Substitutions in a nanobody designed against the F1845 fimbrial protein

The target is the F1845 fimbrial protein of Escherichia coli: TFQASGTTGITTLTVTEECRVQVGNVTATLARSKLKDDTAIGVIGVTALGCNGLQAALQADPDNYDATNLYMTSRNHDKLNVKLKATDGSSWTYGNGVFYKTEGGNWGGHVGISVDGNQTDKPTGEYTLNLTGGYWTN

The starting nanobody, numbered sequentially along its chain, is: EVQLVESGGGLVQPGGSLTLSCAASGSVSSILYMAWYRQAPGKKRELVAGISSYGFPNYMDSVKGRFTISRDNAKNSVYLQMNSLRAEDTAVYYCAANTFENFSDLYWGQGTLVTVSS

The two are predicted to dock like this:
């Protein structure tokens, strides 16, 4: 028969979902005369689930940023400078085409896009910004 | 143009509970984030709790575990359940919201007084 004579070892496995950051689409129309600093362009729905301390992040396409600026781009290569802001006041950092939440974990809300500086001289046309959801690691 | 009306404030003893309510009217379809702020005399207004339209809440550290924010998007209303109240929770509580047209600024209610006193 079994005779217990030692200690108990415990094996623990925590099974979680992968961190997944979904990024919504936005369509907006603005007259050129409205392209002034801080003019709201739109809000992007973002959900980050299963992130367990990982920092939600949005990565701009290479054609949408340079060393200094984030911008929407037309097919004629015109650039409309924009800035991003979490609409719930949570802390996010922007750098080198990446906008990421300072505190890790799950998050759901909207990221606002607004005009960065007065740009009422930009050509008319369709401007796009492509953002891909992911997470930031140090 | 969003109007916010708070209710539910009052006098309660330490350890007691209150529920604050805030109803939004006007251009309510554009509301993104709703929140409760508070301001004690001689102090700066501070965020207590907020909630996105997706239902994700955030709380200041001193109220975590005691306060619960909830939101009913169909009624354009936000609620703050305050439990285990302490004297330091005494303040005027303000409802706040922003919109997608002007997400950098908040609309404010007039405030409702909560007094926690024996």
């Amino acid at each position: 028969t079994f005779q217990a004579s030692g200690t108990t070892g415990i094996t623990t496995l925590t099974v979680t979902e992968e961190c997944r950051v979904q990024v919504g689409n936005v369509t907006a129309t603005l007259a050129r005369s409205k392209l002034k600093d801080d003019t709201a362009i739109g809000v992007i729905g973002v959900t980050a689930l299963g992130c367990n301390g990982l920092q939600a992040a949005l990565q701009a396409d290479p054609d949408n940023y340079d060393a200094t600026n984030l911008y929407m781009t037309s097919r004629n290569h015109d650039k409309l400078n924009v800035k991003l802001k979490a609409t719930d006041g949570s802390s996010w950092t922007y750098g080198n085409g990446v906008f990421y939440k300072t505190e890790g974990g799950n998050w759901g809300g909207h990221v606002g896009i607004s005009v960065d500086g007065n740009q009422t001289d930009k050509p008319t046309g369709e401007y796009t910004l492509n953002l891909t959801g992911g997470y930031w690691t140090n | 143009e969003v109007q916010l009306v708070e209710s539910g404030g009052g006098l309660v003893q330490p350890g007691g509970s209150l529920t604050l309510s805030c109803a939004a009217s006007g251009s309510v379809s554009s509301i993104l984030y709703m929140a409760w702020y508070r301001q004690a005399p001689g102090k700066k207004r501070e965020l207590v709790a907020g909630i996105s339209s997706y239902g994700f809440p955030n709380y200041m550290d001193s109220v975590k575990g005691r306060f619960t924010i909830s939101r009913d998007n169909a009624k354009n209303s936000v609620y703050l359940q305050m439990n285990s109240l302490r004297a330091e929770d005494t303040a005027v509580y303000y409802c706040a919201a922003n919109t997608f047209e002007n997400f950098s600024d908040l609309y404010w209610g007039q405030g409702t007084l909560v007094t926690v006193s024996s």

The structures and outcomes here come from computed predictions of the interface, not from measurement.

Q: What does S52->N, in the binder's CDR2, do to the starting design?

A: The predicted effect is positive, and the variant becomes the best design so far. Serine hydrogen-bonds to the backbone of target G108. The longer asparagine keeps that bond and also reaches target D88, resting against it and hydrogen-bonding to it. This bridge may outweigh the contacts lost elsewhere: binder L32 with target V43, binder Y54 with target G45, and binder Y33 with the backbone of target D88.

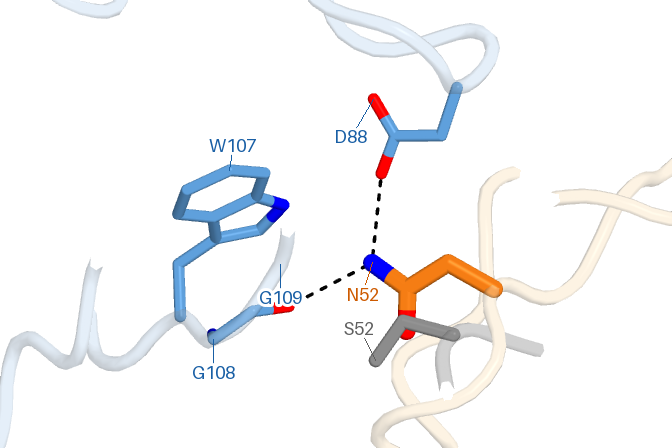
S52->N, with the old side chain in gray, the new one in orange, and target D88, W107, G108 and G109 in blue. The close-ups each come from a single predicted structure, whose polar contacts are dashed; some don't hold up in repeat predictions, and the text doesn't count them.

Q: How does S104->L in CDR3 fare?

A: Predicted binding is about the same, so S104 stays. Serine only grazes target K85, whereas leucine lies against both K85 and D38. A hydrocarbon side chain cannot pair with either charge, which may be why the added contact brings no benefit.

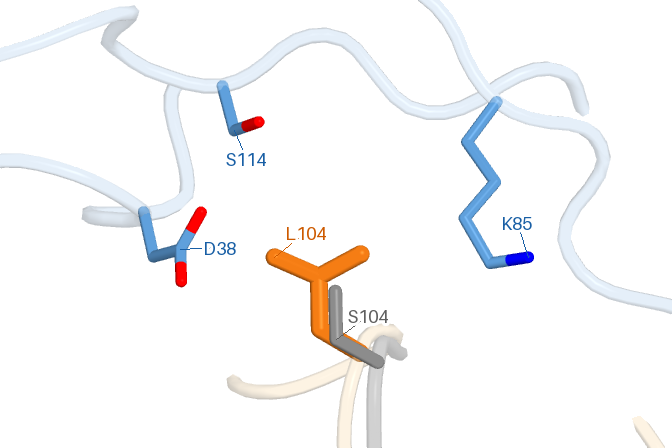
S104->L beside target D38, K85 and S114.

Q: What follows from Y33->F in CDR1?

A: The variant is probably a poorer predicted binder and is set aside. Tyrosine touches target D88 and G89 and hydrogen-bonds to the G89 backbone. Phenylalanine, lacking the hydroxyl, loses that bond and sits against target T87 and D88. Binder N58 also leaves G89, bonding to the D88 backbone instead, so a looser hold on G89 may be the cost.

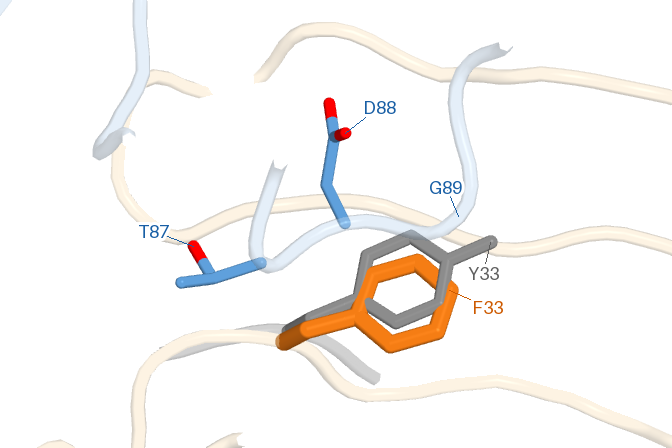
Y33->F near target T87, D88 and G89.

Q: How does F103->H in CDR3 compare with the best design so far?

A: Its predicted effect is negative. Phenylalanine covers a largely nonpolar patch of target A40, V43, T87, G112 and I113. Histidine keeps these neighbours and adds hydrogen bonds to the backbone of target G42 and I113, while a few contacts shift elsewhere. The new bonds may not repay the cost of taking a polar ring out of water.

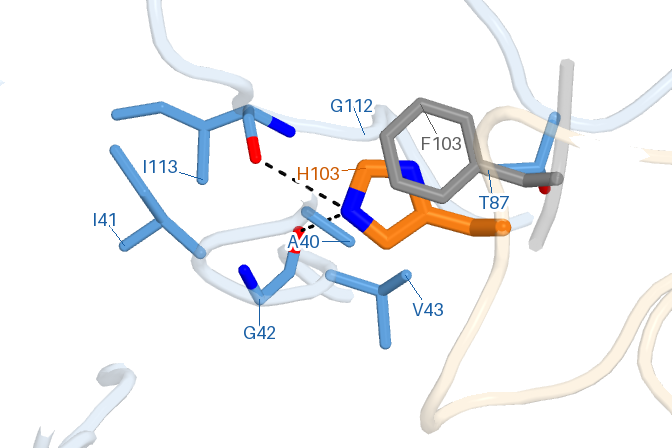
F103->H among target A40, G42, V43, T87, G112 and I113.

Q: What happens when CDR3 takes F100->V and S104->L together?

A: The predicted effect is roughly neutral, and neither is carried forward. Valine touches target V43, as phenylalanine does, and leucine again reaches target D38 and K85. Contact with V43 evidently does not require an aromatic ring.

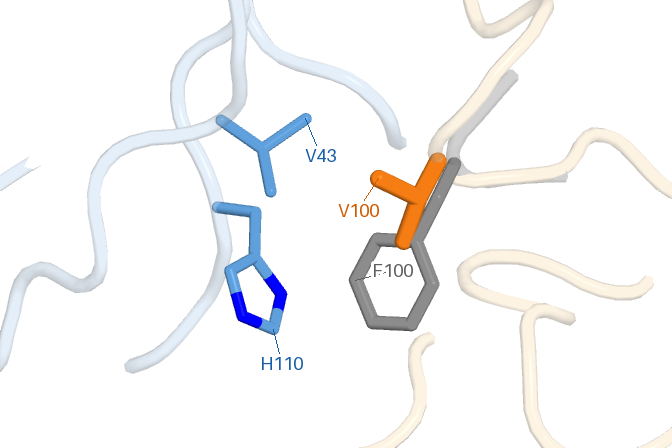
F100->V with target V43 and H110.

Q: What is the effect of N98->A in CDR3?

A: It gives a far poorer predicted binder. Asparagine hydrogen-bonds to the backbone of target T87, which alanine's methyl group cannot do. The variant cannot be placed reliably on the target, suggesting that N98 helps anchor the interface or shape CDR3.

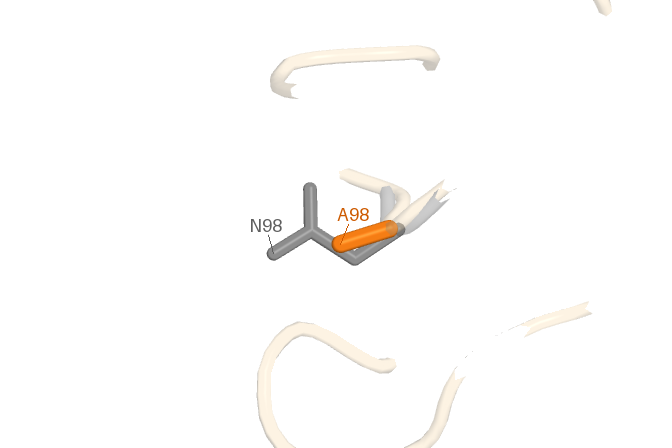
N98->A, with the old binder overlaid on the new pose and no target residue near enough to draw.

Q: And F56->T, in CDR2?

A: The predicted effect is strongly negative. The phenylalanine ring lies along target N106, W107 and G108, and with threonine no dependable arrangement of the complex emerges. A short, branched side chain presumably cannot replace that broad, flat surface.

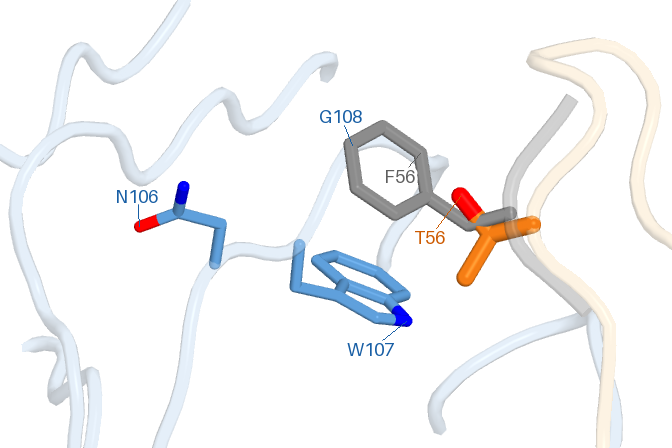
F56->T alongside target N106, W107 and G108.

Q: What comes of combining Y33->F in CDR1 with N58->R in CDR2?

A: The pair makes a better predicted binder, and both substitutions join N52 in the best design so far. F33 still touches target D88 but gives up tyrosine's contact and hydrogen bond with G89. Where N58 merely rests on target G89, the long arginine hydrogen-bonds to the backbone of D88 and G89 and lies against G89 and S90. Since Y33->F alone is probably unfavorable, arginine is the likely source of the gain, perhaps by taking over the bonding to this loop. It is not tested alongside Y33.

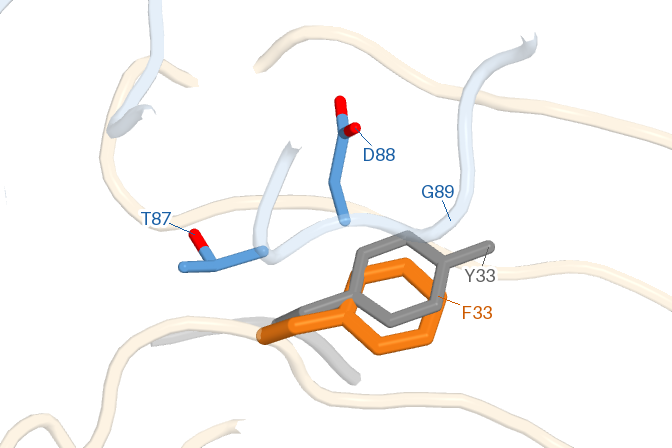
The Y33->F part of the pair, with target T87, D88 and G89.

Q: How do V28->I in CDR1 and S53->Y in CDR2 perform together?

A: Their predicted effect is strongly negative. Position 28 makes no lasting contact with the target as either residue. Tyrosine at 53 presses on target H110, which serine only brushes. Binder F100 also gains contact with H110, and the backbone of binder S104 bonds to target K85. These gains do not explain the result, and neither substitution can be blamed alone.

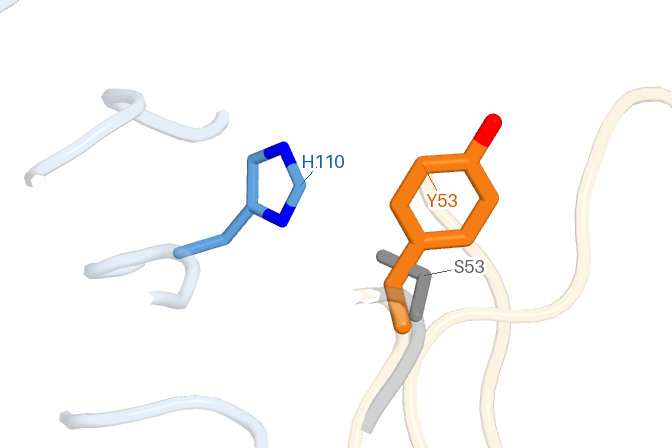
S53->Y next to target H110.

Q: What about R58->K in CDR2 with F103->W in CDR3?

A: This is probably a poorer predicted binder. Lysine keeps the hydrogen bond to the backbone of target G89 but loses arginine's bond to D88 and its contact along G89 and S90. Tryptophan covers phenylalanine's patch and extends to target G42 and S114. Lysine's single amine may replace arginine's broad guanidinium group poorly, though the trial does not separate the two substitutions.

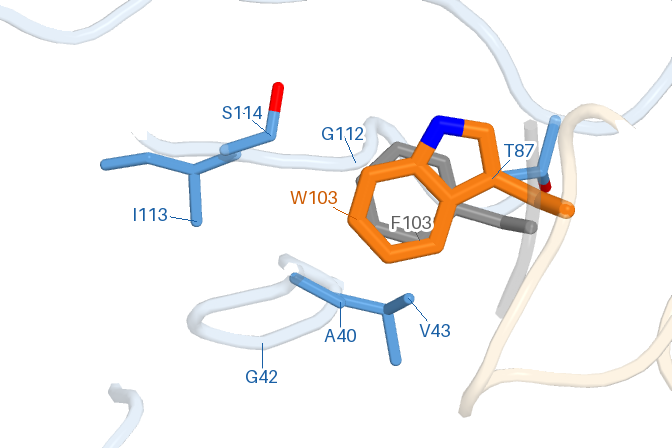
F103->W against target A40, G42, V43, T87, G112, I113 and S114.

Q: What does S104->L do now that the binder has F33 and R58?

A: It leaves predicted binding essentially unchanged and is not kept. Leucine once more turns a glancing contact with target K85 into fuller contact with D38 and K85. Touching more of this charged surface seems to count for little.

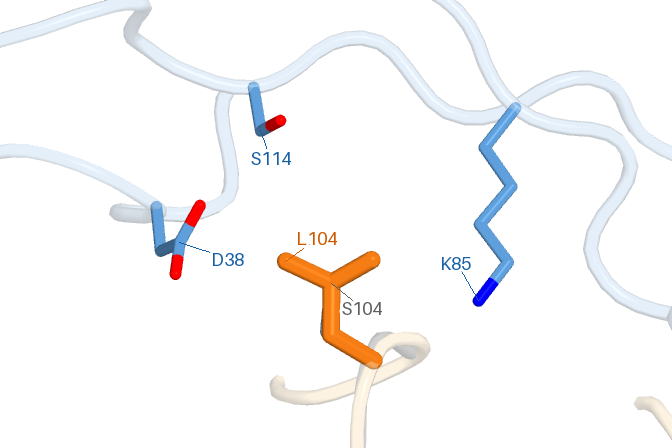
S104->L with target D38, K85 and S114.

Q: How does the design respond to P57->I in CDR2?

A: The predicted effect is about neutral, and proline stays. Although position 57 lies between binder F56 and R58, neither proline nor isoleucine steadily engages the target. The loop apparently does not depend on proline's rigidity.

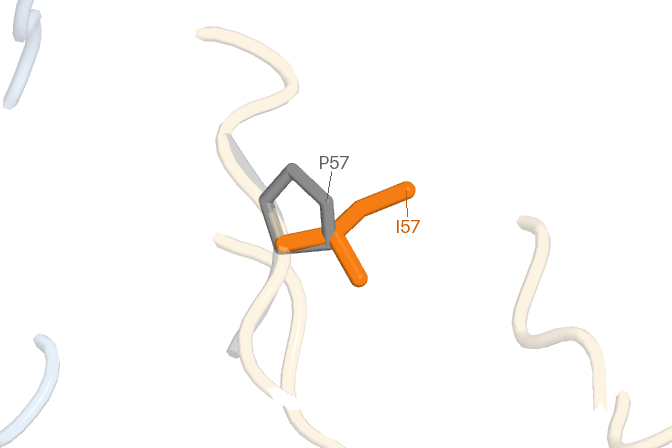
P57->I, with no target residue close enough to show.

Q: What does F56->S do in CDR2?

A: The result is a poorer predicted binder. Serine hydrogen-bonds to the backbone of target G108 but gives up the ring's packing across N106, W107 and G108. Binder Y54 also loses contact with target T47, and binder R58 no longer lies against target G89. Taken with the threonine trial, this suggests that a small polar group cannot stand in for the ring.

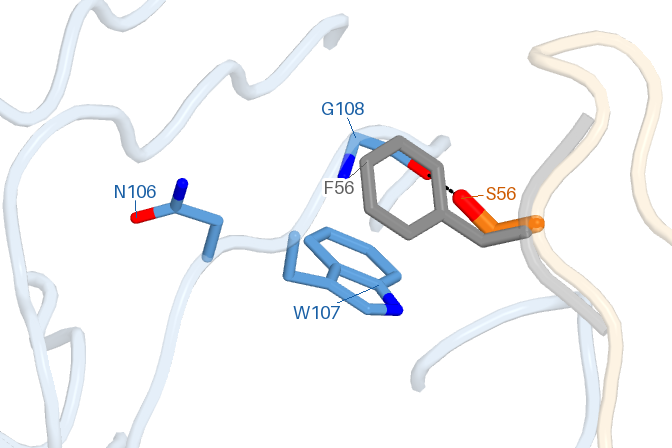
F56->S near target N106, W107 and G108.

Q: How does L32->T in CDR1 turn out?

A: The predicted effect is negative. Leucine nestles against target T87 and H110. Threonine hydrogen-bonds to both but stays packed only against T87, while binder F100 picks up contact with H110. As with histidine at 103, hydrogen bonds seem a poor trade for a nonpolar fit, perhaps because those groups already bond to water when unbound.

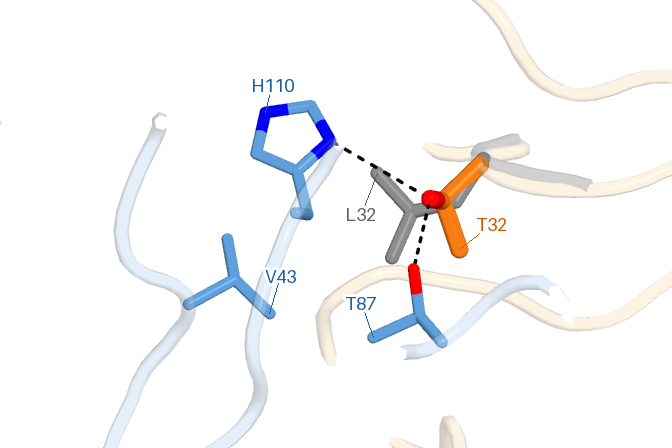
L32->T among target V43, T87 and H110.

Q: What happens with N98->Y and F103->W, both in CDR3?

A: Together they give a far poorer predicted binder. Tyrosine loses asparagine's hydrogen bond to the backbone of target T87 and only skims K85 and T87. Tryptophan keeps phenylalanine's contacts, adds target G42 and K85, and bonds to K85 through its own backbone. Losing N98 is a plausible cause, given the alanine trial, but tryptophan may contribute too.

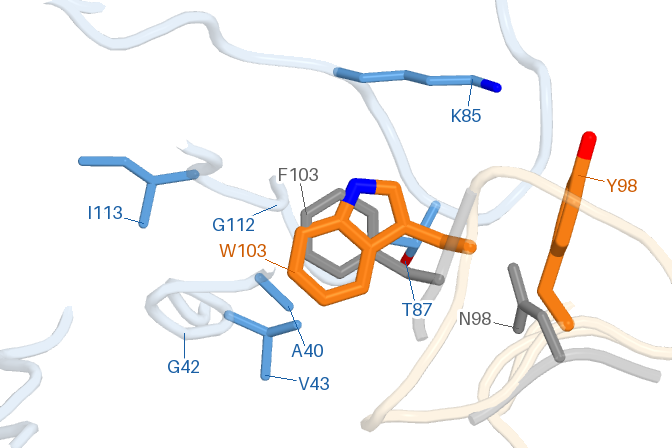
N98->Y and F103->W with target A40, G42, V43, K85, T87, G112 and I113.

Q: What does L32->W bring to CDR1?

A: Its predicted effect is strongly negative. Leucine fits against target T87 and H110, whereas the tryptophan variant has no trustworthy position on the target. The double ring may be too bulky, which, together with the threonine result, points to a medium-sized nonpolar residue here.

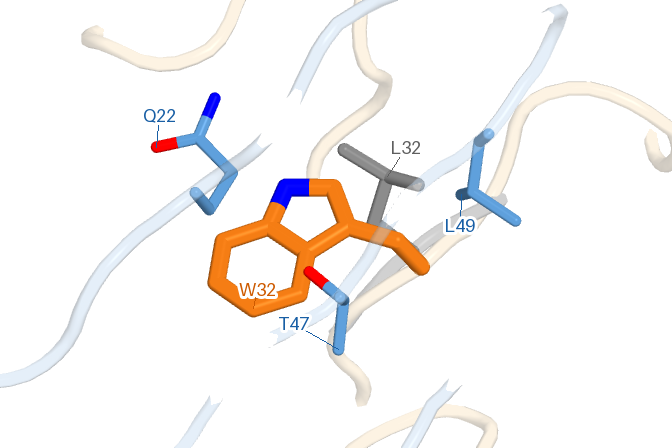
L32->W, with the old binder overlaid on the new pose near target Q22, T47 and L49.

Q: How does Y54->G in CDR2 compare?

A: It is a poorer predicted binder than the best design so far. Tyrosine spreads over target T47, G108, G109 and H110, where the glycines leave backbone open for a ring to lie on. Binder G54 hardly reaches G108 and G109. Binder S53 gains a hydrogen bond to target H110, but binder L32 and R58 lose their packing against target H110 and G89, respectively. The ring may therefore also help seat its neighbours.

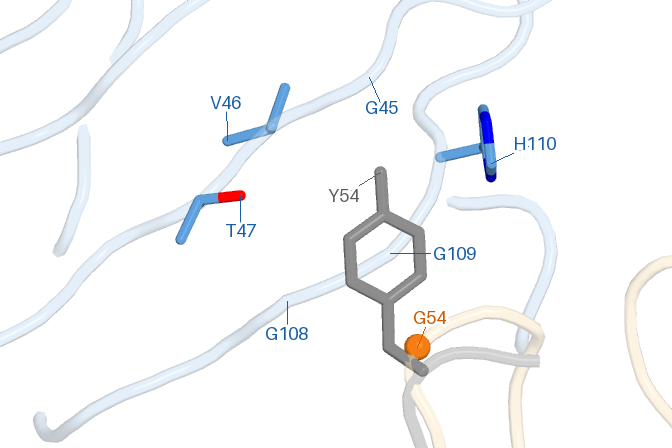
Y54->G over target G45, V46, T47, G108, G109 and H110.

Q: What is the outcome of F100->V on its own in CDR3?

A: The predicted effect is positive, and V100 enters the best design so far. Both side chains touch target V43, so the contacts do not account for the gain. The same substitution is neutral when paired with S104->L in the design with Y33 and N58, so its benefit may depend on the rest of the binder.

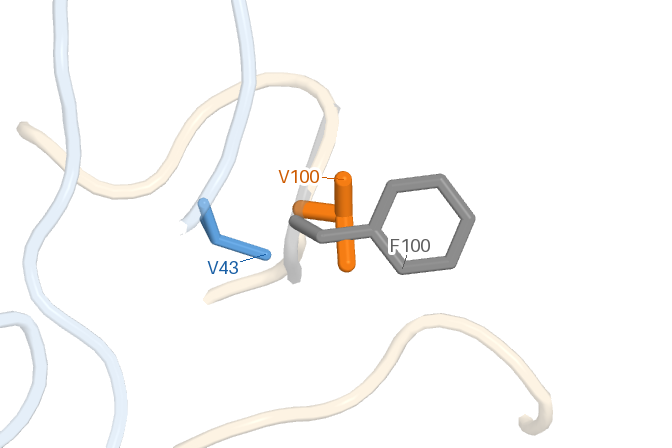
F100->V beside target V43.

Q: What results from Y54->H in CDR2 with F103->N in CDR3?

A: The variant is a far poorer predicted binder. Y54 covers target T47 and G108 to H110, while F103 covers the patch around target V43 and I113, now including S114. With smaller, more polar residues at both positions, no reliable complex is modelled. Disturbing both packing sites is a likely reason, though the share of each is unknown.

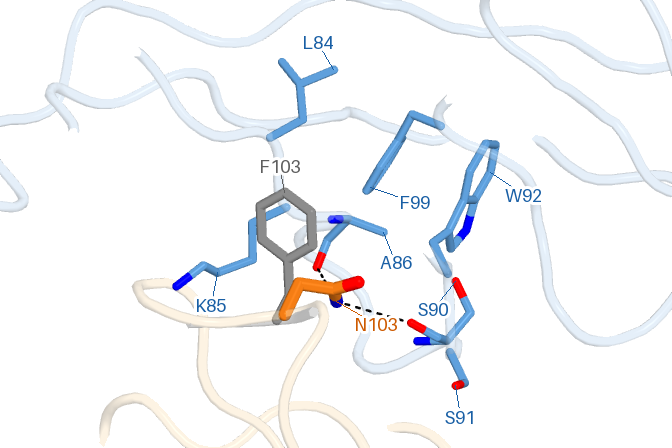
F103->N, with the old binder overlaid on the new pose near target L84, K85, A86, S90, S91, W92 and F99.

The best design overall carries Y33->F, S52->N, N58->R and F100->V. It is a far better predicted binder than the start, and its interface is modelled with confidence. Its sequence is: EVQLVESGGGLVQPGGSLTLSCAASGSVSSILFMAWYRQAPGKKRELVAGINSYGFPRYMDSVKGRFTISRDNAKNSVYLQMNSLRAEDTAVYYCAANTVENFSDLYWGQGTLVTVSS

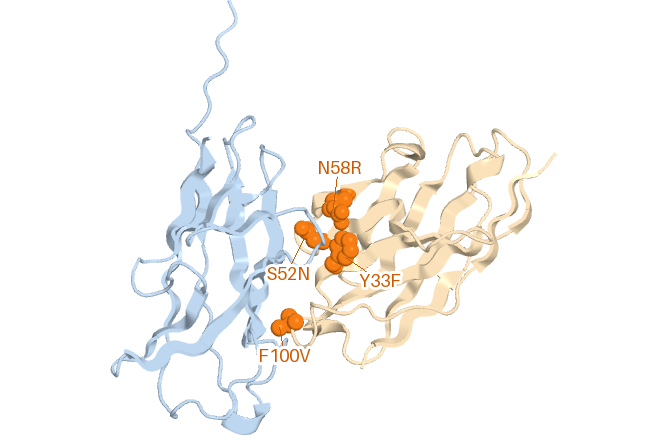
The final complex, with the target in pale blue, the binder in pale orange and the side chains that differ from the start as orange spheres.

Against this target, the predictions favor nonpolar and aromatic side chains over the strands. Binder F103 covers the patch around target A40, V43 and I113, binder Y54 lies over target T47 and G108 to H110, and binder F56 rests on target W107 and G108. Leucine at binder position 32 suits target T87 and H110, and in the final design a compact valine at 100 suits target V43.

Along the target loop from T87 to S90, they favor polar side chains able to form hydrogen bonds. Binder N98 bonds to the T87 backbone, binder N52 bridges D88 and G108, and binder R58 holds the backbone of D88 and G89. Phenylalanine at binder position 33 is supported only in company with R58.

The predictions argue against shrinking the rings at binder positions 54 and 56, replacing N98, putting a bulky ring at 32, or trading nonpolar side chains at 32 and 103 for polar ones, even when new hydrogen bonds appear. Tryptophan at 103, lysine at 58 and tyrosine at 53 earn no support, though each is tried only in a pair, and the substitutions tried at 57 and 104 make little predicted difference.